The starting design is a 65-residue minibinder that lays two helices against a helical face of cytochrome c from a Gemmatimonadota bacterium. All structures and binding effects described here come from computation, not from measurement.

Target sequence, possibly one domain of the protein: MAPIQSVAQEQEEEVPPAIEYRQSVMSAIAANRALLNAVIDDEVPYRNHLLAHAVSLNRLAVLAADIFPAGSGGDASRAKDEIWEDVEEFKAGLTAFQDASSELLESVYTGDLTAIQDAVGSVGSTCGGCHRPFRKPAN

Starting binder: VPPFDFDQAENMMRLYRRLLRIVRRHQEVFPPDDVANQALLAAHEAQLEAELAAVEREYERERRR

Predicted complex (target, then binder):
């Protein structure tokens, strides 16, 4: 009789590469937002890094268009089937994230930390707006 | 086989064109002696141009089918 560890080990013992890649892109987006917030909130002194972080976020936002291919859902994925069923709502959320990220990049030119803070907040709002309807809760 | 997503390709071309406008404006107004940021902007512009061109080629190829 298999021990209890075997049951826990069976859960998603091999995440398909496309799903693992998508999760890594999402982690990179989250890390980039954290870097932006740390600089904007004066937790660290590296204001000259703001452009690099905004550029990196926009590179990731461009990649986001590619990482939800049909058939990449299922039990190993945190992506809900509604991505592929409610395509127009999902595309609108993705577009909102991409547009907010481009507005953040534009705001860096101004040097106005309040404007940059607002733009980072808008990016965060688009993440929640997409995750709630289209991402499964963590188990 | 899923059909080519013309709407998504159009959205990506719009996004690339917007990003190019933003980057080029930054290049104009950022201090020219900020070598690190000017290099970053130039690299980002070049990548955006290549990616836009690739989407434009694929869009035209699929339109002609």
């Amino acid at each position: 009789m298999a021990p209890i560890q075997s049951v826990a080990q069976e859960q998603e013992e091999e995440v398909p590469p496309a799903i693992e890649y998508r999760q890594s892109v999402m982690s990179a987006i989250a890390a980039n937002r954290a870097l932006l917030n740390a600089v904007i909130d004066d937790e660290v002194p590296y204001r000259n890094h703001l452009l690099a972080h905004a550029v990196s976020l926009n590179r990731l936002a461009v990649l986001a268009a590619d990482i939800f291919p049909a058939g990449s859902g299922g039990d190993a994925s945190r992506a809900k089937d509604e991505i592929w069923e409610d395509v127009e709502e999902f595309k609108a959320g993705l577009t909102a994230f991409q547009d907010a990220s481009s507005e953040l990049l534009e705001s860096v030119y101004t040097g106005d930390l309040t404007a940059i803070q607002d733009a980072v907040g808008s990016v965060g709002s688009t993440c929640g707006g997409c995750h709630r309807p289209f991402r499964k809760p963590a188990n | 086989v899923p059909p080519f997503d013309f709407d998504q390709a159009e959205n990506m071309m719009r996004l690339y064109r917007r990003l190019l406008r933003i980057v080029r404006r930054h290049q104009e107004v950022f201090p020219p002696d900020d070598v690190a940021n000017q290099a970053l902007l130039a690299a980002h512009e070049a990548q955006l141009e290549a990616e836009l061109a690739a989407v434009e080629r694929e869009y035209e190829r699929e339109r002609r089918r």

Binder helix 1 runs along the target from Thr95 to Tyr109. Its Arg14 and Arg18 form salt bridges with target Asp99 and Glu103, while its Leu15, Leu19, Ile22 and His26 lie against the target's surface. From helix 2, binder Leu40, Leu41 and His44 cover the patch around target Leu51 and Val55, and binder Glu51 pairs with target Arg59. This design is the current lead until a mutant outranks it. Every replacement is made in the binder.

The first mutant combines p.Asn11Ser, p.Arg18Tyr and p.Ile22Gly, and it ranks far worse. In the lead, Asn11 hydrogen-bonds to target Thr95 and Gln98, Arg18 engages target Ser102 and Glu103, and Ile22 rests on target Ser102, Leu105 and Glu106. The mutant cannot be placed reliably on the target. A shorter reach, a lost charge and a helix-loosening glycine could each contribute.

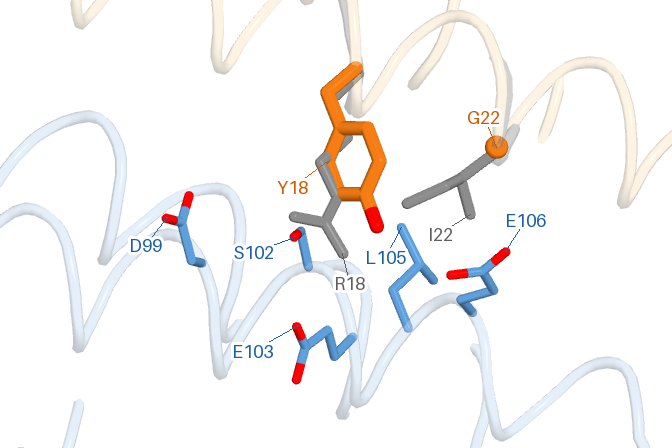
Replacements p.Arg18Tyr and p.Ile22Gly, overlaid on the lead's pose near target Ser102, Glu103 and Leu105, with old side chains gray, new ones orange and target residues blue. The close-ups each come from a single predicted structure, whose polar contacts are dashed; the text follows the consensus of the predictions, so the two can differ.

With p.Arg18Tyr alone, predicted binding is again much weaker, and no dependable pose emerges. This replacement is therefore damaging enough by itself. Arginine offers a hydrogen bond to target Ser102 and a salt bridge to target Glu103, and a bulky, neutral ring probably fits this acidic patch poorly.

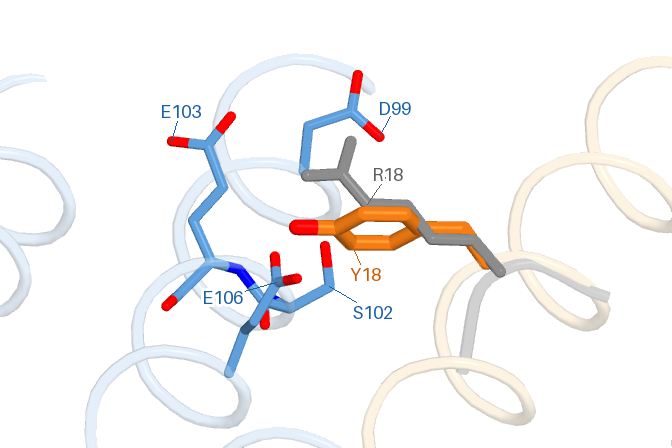
Replacement p.Arg18Tyr, overlaid on the lead's pose beside target Asp99, Ser102 and Glu103.

The helix 2 replacement p.Gln47Tyr is expected to reduce affinity. Binder Gln47 only grazes target Arg59, yet with tyrosine there the binding arrangement becomes uncertain. So faint a contact does not explain the loss.

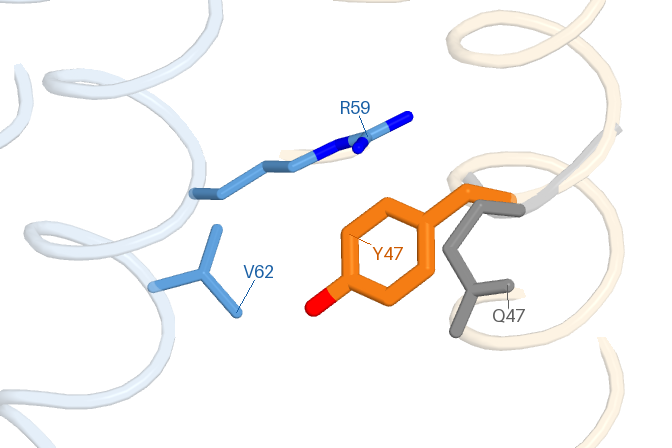
Replacement p.Gln47Tyr near target Arg59 and Val62.

Back on helix 1, p.Arg18His leaves predicted binding about the same. Histidine gives up the salt bridge and the hydrogen bond to target Ser102, but it hydrogen-bonds to target Glu103. A full positive charge thus seems dispensable if a compact polar side chain can still engage that acid. The lead keeps its arginine.

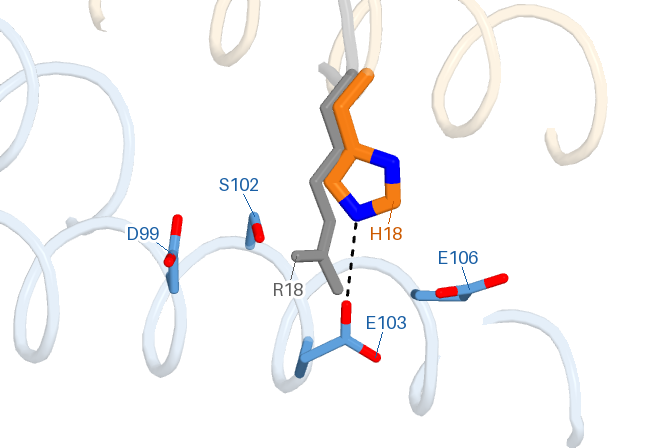
Replacement p.Arg18His beside target Asp99, Ser102 and Glu103.

The mutant p.Leu15Phe ranks better. Leucine lies against target Gln98, whereas phenylalanine reaches target Ala61 as well, suggesting that the larger ring fills space between two target helices. Elsewhere, binder Arg18 settles against target Ser102, and binder His44 trades its contact with target Arg59 for packing and a hydrogen bond with target Asn58. Binder Arg25 leaves target Tyr109. This mutant becomes the current lead.

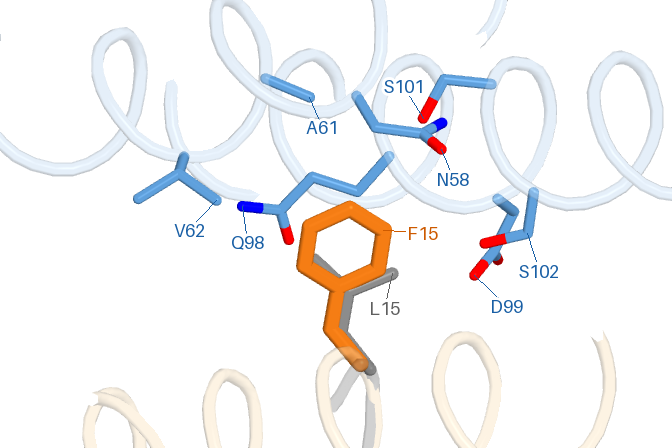
Replacement p.Leu15Phe among target Asn58, Ala61, Val62 and Gln98.

Together, p.Arg18Phe, p.Leu48Phe and p.Glu51Asp are expected to reduce affinity sharply, and the complex has no trustworthy pose. In the current lead, Arg18 forms salt bridges with target Asp99 and Glu103, which phenylalanine cannot do. Binder Leu48 skims target Arg59, and binder Glu51 pairs with that arginine, a reach that may be harder for the shorter aspartate. The loss echoes tyrosine at position 18 but cannot be assigned to one replacement.

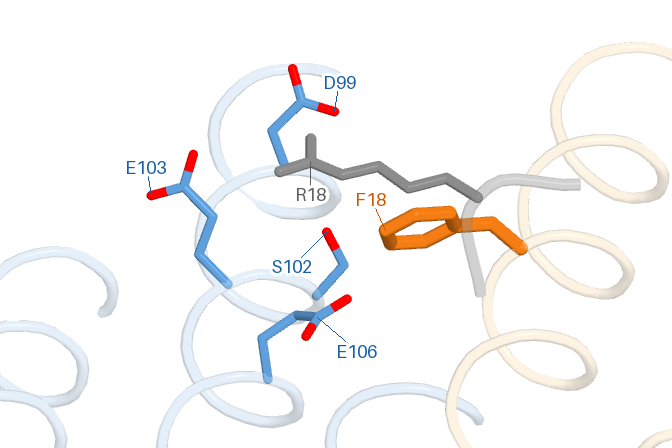
Replacement p.Arg18Phe beside target Asp99, Ser102 and Glu103.

With p.Gln47Ser, the design ranks worse. Serine, like glutamine, only brushes target Arg59, so the contacts offer no explanation. Both a larger and a smaller residue have now lost ground here, perhaps because glutamine supports the binder's helix better than either.

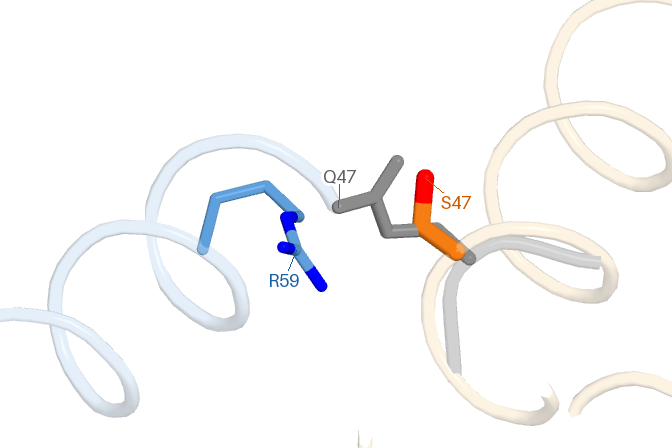
Replacement p.Gln47Ser near target Arg59.

Near the start of helix 1, p.Gln8Arg is expected to leave affinity essentially unchanged. Glutamine makes only glancing contact with target Ala65 and Lys91. Arginine hydrogen-bonds to the backbone of target Ala65, and binder Met12 gains packing on target Val62. An exposed hydrogen bond may earn little because it displaces one to water. The replacement is not carried forward from this mutant.

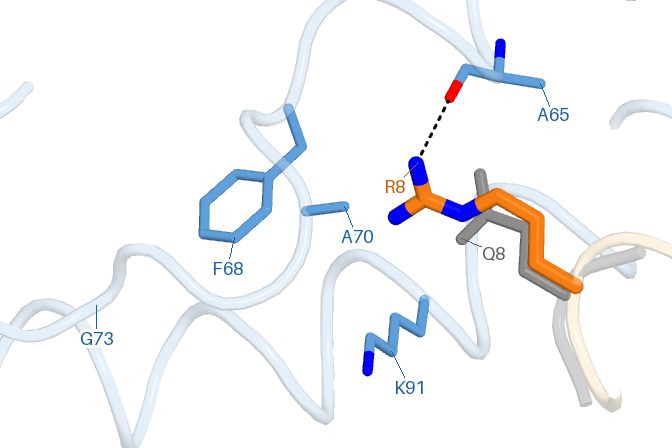
Replacement p.Gln8Arg near target Ala65, Ala70 and Lys91.

Predicted binding is far weaker for the combination of p.Asp5Glu, p.Phe15Tyr and p.Leu40Tyr. In the current lead, Asp5 pairs with target Lys91, Phe15 sits on target Ala61 and Gln98, and Leu40 nestles against target Leu51, Ala52 and Val55. The mutant's position on the target is unresolved. Either tyrosine could push a hydroxyl into a close-packed site, though neither is tested separately.

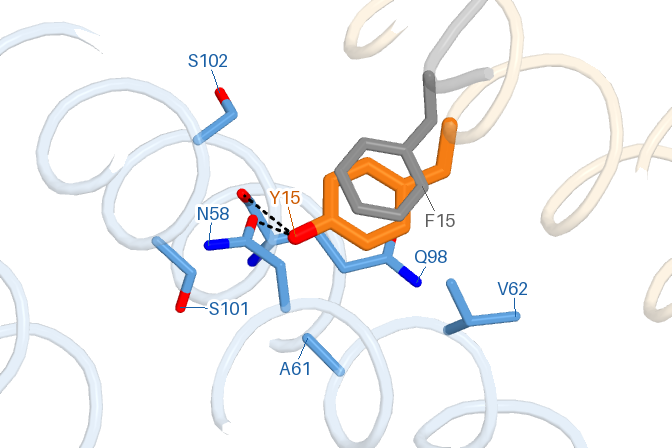
Replacement p.Phe15Tyr among target Ala61, Val62 and Gln98.

When p.Arg18Tyr is made in the Phe15-bearing lead, it ranks far worse, once more without a credible pose. The arginine it removes links target Asp99 and Glu103 and lies against target Ser102. The gain at position 15 evidently does not make tyrosine acceptable in this polar site.

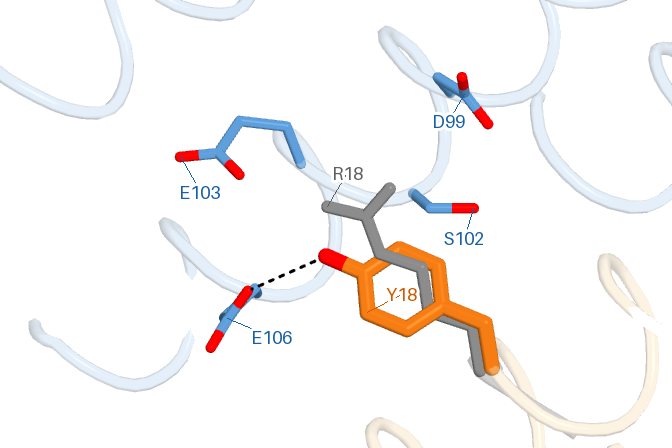
Replacement p.Arg18Tyr beside target Asp99, Ser102, Glu103 and Glu106.

A mutant carrying p.Phe15Gln, p.His26Leu and p.His44Leu has much weaker predicted binding and cannot be positioned with confidence. It gives up the ring that rests on target Ala61 and Gln98, and it alters binder His26, which lies on target Glu106 and Tyr109. It also removes binder His44, which packs against target Val55 and Asn58 and hydrogen-bonds to the latter. With all these changed at once, the responsible replacement is unknown.

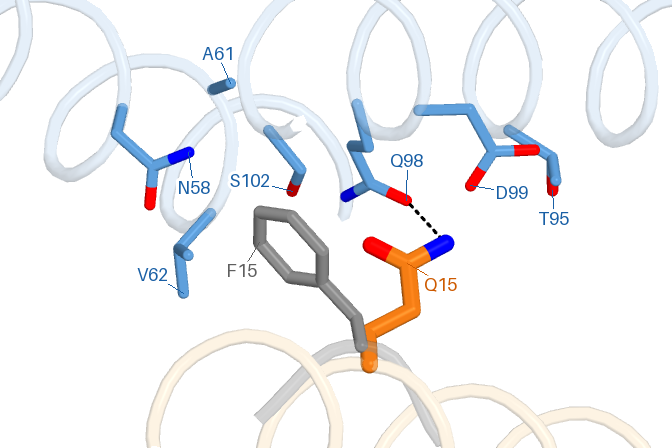
Replacement p.Phe15Gln among target Ala61, Val62 and Gln98.

On its own, p.His26Leu is expected to enhance affinity. Leucine keeps the contact with target Tyr109 and packs against target Leu105 in place of Glu106. A nonpolar side chain plausibly suits this leucine and aromatic ring better than histidine does. The preceding loss therefore probably involves position 15, position 44 or both, which shows how a useful replacement can be hidden in a group. The Leu26 mutant becomes the current lead.

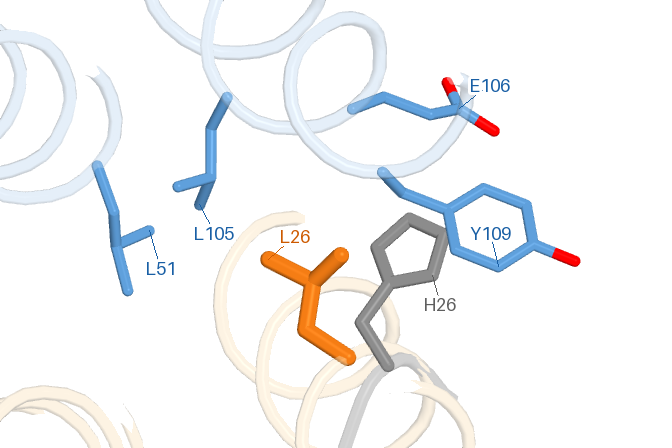
Replacement p.His26Leu beside target Leu105, Glu106 and Tyr109.

The trio p.Asp5Phe, p.Tyr16Arg and p.Gln47Asn ranks worse. Binder Asp5 is by now only loosely in touch with target Lys91, and phenylalanine finds no lasting partner. Binder Tyr16 packs on target Val62, which arginine here merely grazes, while position 47 stays marginal to target Arg59. Binder Phe15 gains contact with target Val62, and binder Met12 loses target Ala65. The result fits the earlier losses at position 47 but isolates no cause.

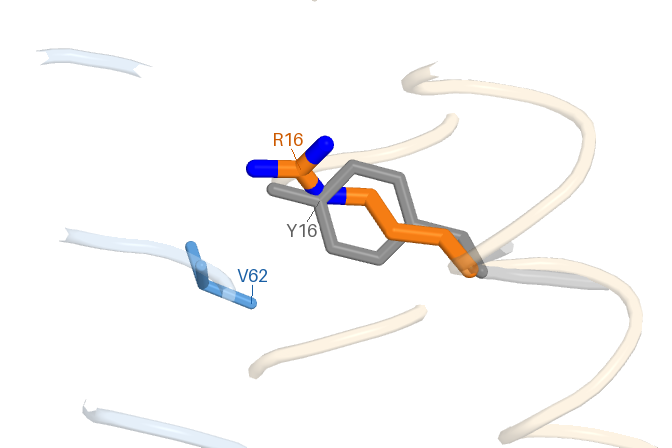
Replacement p.Tyr16Arg next to target Val62.

For p.Leu48Lys, predicted binding is much weaker. Leucine scarcely meets target Arg59, and lysine only skims target Asn58, Arg59 and Val62. The larger changes are on binder helix 1: Met12 loses target Ala65, Tyr16 loses target Val62, and Phe15 shifts from target Ala61 to Val62. Binder Arg25 gains packing and a hydrogen bond with target Tyr109. Lysine may be repelled by target Arg59, or leucine may be needed to hold the binder's helices in register.

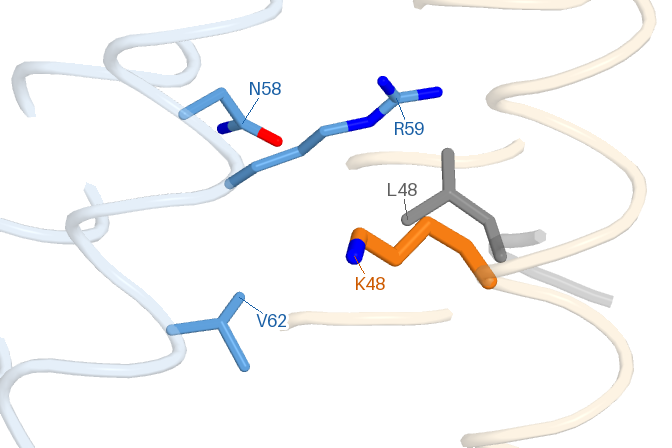
Replacement p.Leu48Lys near target Asn58, Arg59 and Val62.

Combining p.Gln8Arg, p.Tyr16Arg and p.Glu45Arg is expected to enhance affinity. Binder Gln8, which in the current lead hydrogen-bonds to the backbone of target Ala65, gives way to an arginine that forms a salt bridge with target Asp66 and rests on target Ala70. Binder Arg16 preserves the packing on target Val62, and position 45 has no persistent target contact before or after. Binder Arg14 gains a salt bridge to target Asp99, binder Arg18 packs on that aspartate, and binder Phe15 adds target Val62, although binder Met12 loses target Ala65.

Added positive charge may suit this acid-rich target. However, Arg8 alone made no difference in an earlier lead, and Arg16 also appeared in a mutant that ranked worse, so the credit belongs to the set. All three replacements enter the current lead.

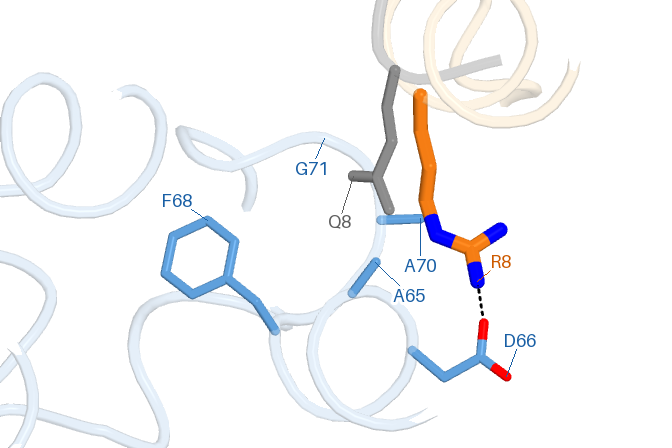
Replacement p.Gln8Arg beside target Ala65, Asp66 and Ala70.

The mutant p.Leu19Arg ranks far worse and yields no reliable pose. Binder Leu19 fits against target Asn58 and Ser102 in the middle of the interface. A long, charged side chain is probably hard to bury there, even though its neighbor at position 18 is an arginine. The current lead keeps leucine.

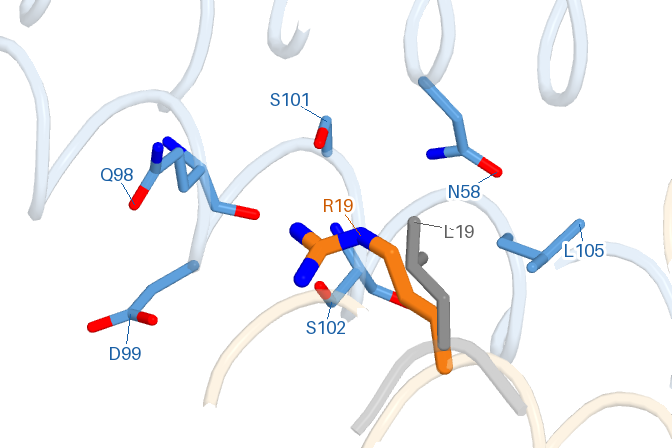
Replacement p.Leu19Arg, overlaid on the lead's pose among target Asn58, Ser102 and Leu105.

The best design overall carries p.Gln8Arg, p.Leu15Phe, p.Tyr16Arg, p.His26Leu and p.Glu45Arg. It ranks far better than the starting design, and its interface is predicted with confidence.

Its sequence: VPPFDFDRAENMMRFRRRLLRIVRRLQEVFPPDDVANQALLAAHRAQLEAELAAVEREYERERRR

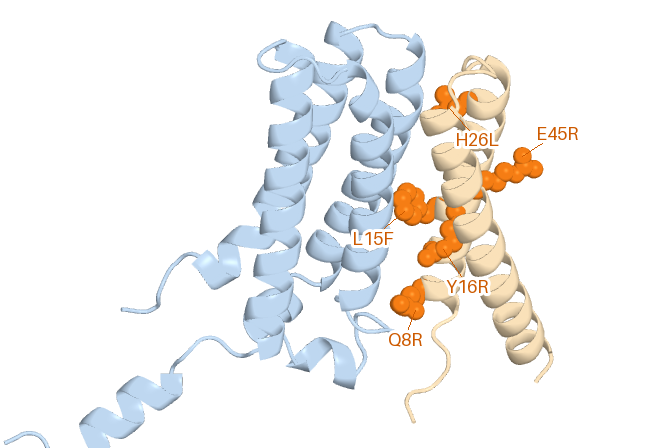
The whole final complex, with the target pale blue, the binder pale orange and side chains that differ from the start as orange spheres.

For this target, the predictions favor a nonpolar center bordered by polar and charged partners. On binder helix 1, that means phenylalanine at 15 against target Ala61, Val62 and Gln98, leucine at 19 against target Asn58 and Ser102, and leucine at 26 against target Leu105 and Tyr109. Binder Ile22, Val29 and Phe30 extend this surface. On helix 2, Leu40 and Leu41 cover the patch around target Leu51, His44 hydrogen-bonds to target Asn58, and Glu51 pairs with target Arg59, though none of these supporting residues is tested alone.

Around the border, the best design sets arginines against the target's acids: binder Arg8 with Asp66, Arg14 with Asp99, Arg18 with Asp99 and Glu103, and Arg25 with Glu106. Histidine at 18 does about as well in the starting design. The predictions disfavor tyrosine at 18, and possibly phenylalanine too, along with arginine at 19 and lysine at 48. They also favor keeping binder Gln47 and Leu48, where every change tried comes with weaker predicted binding despite how little these residues touch the target.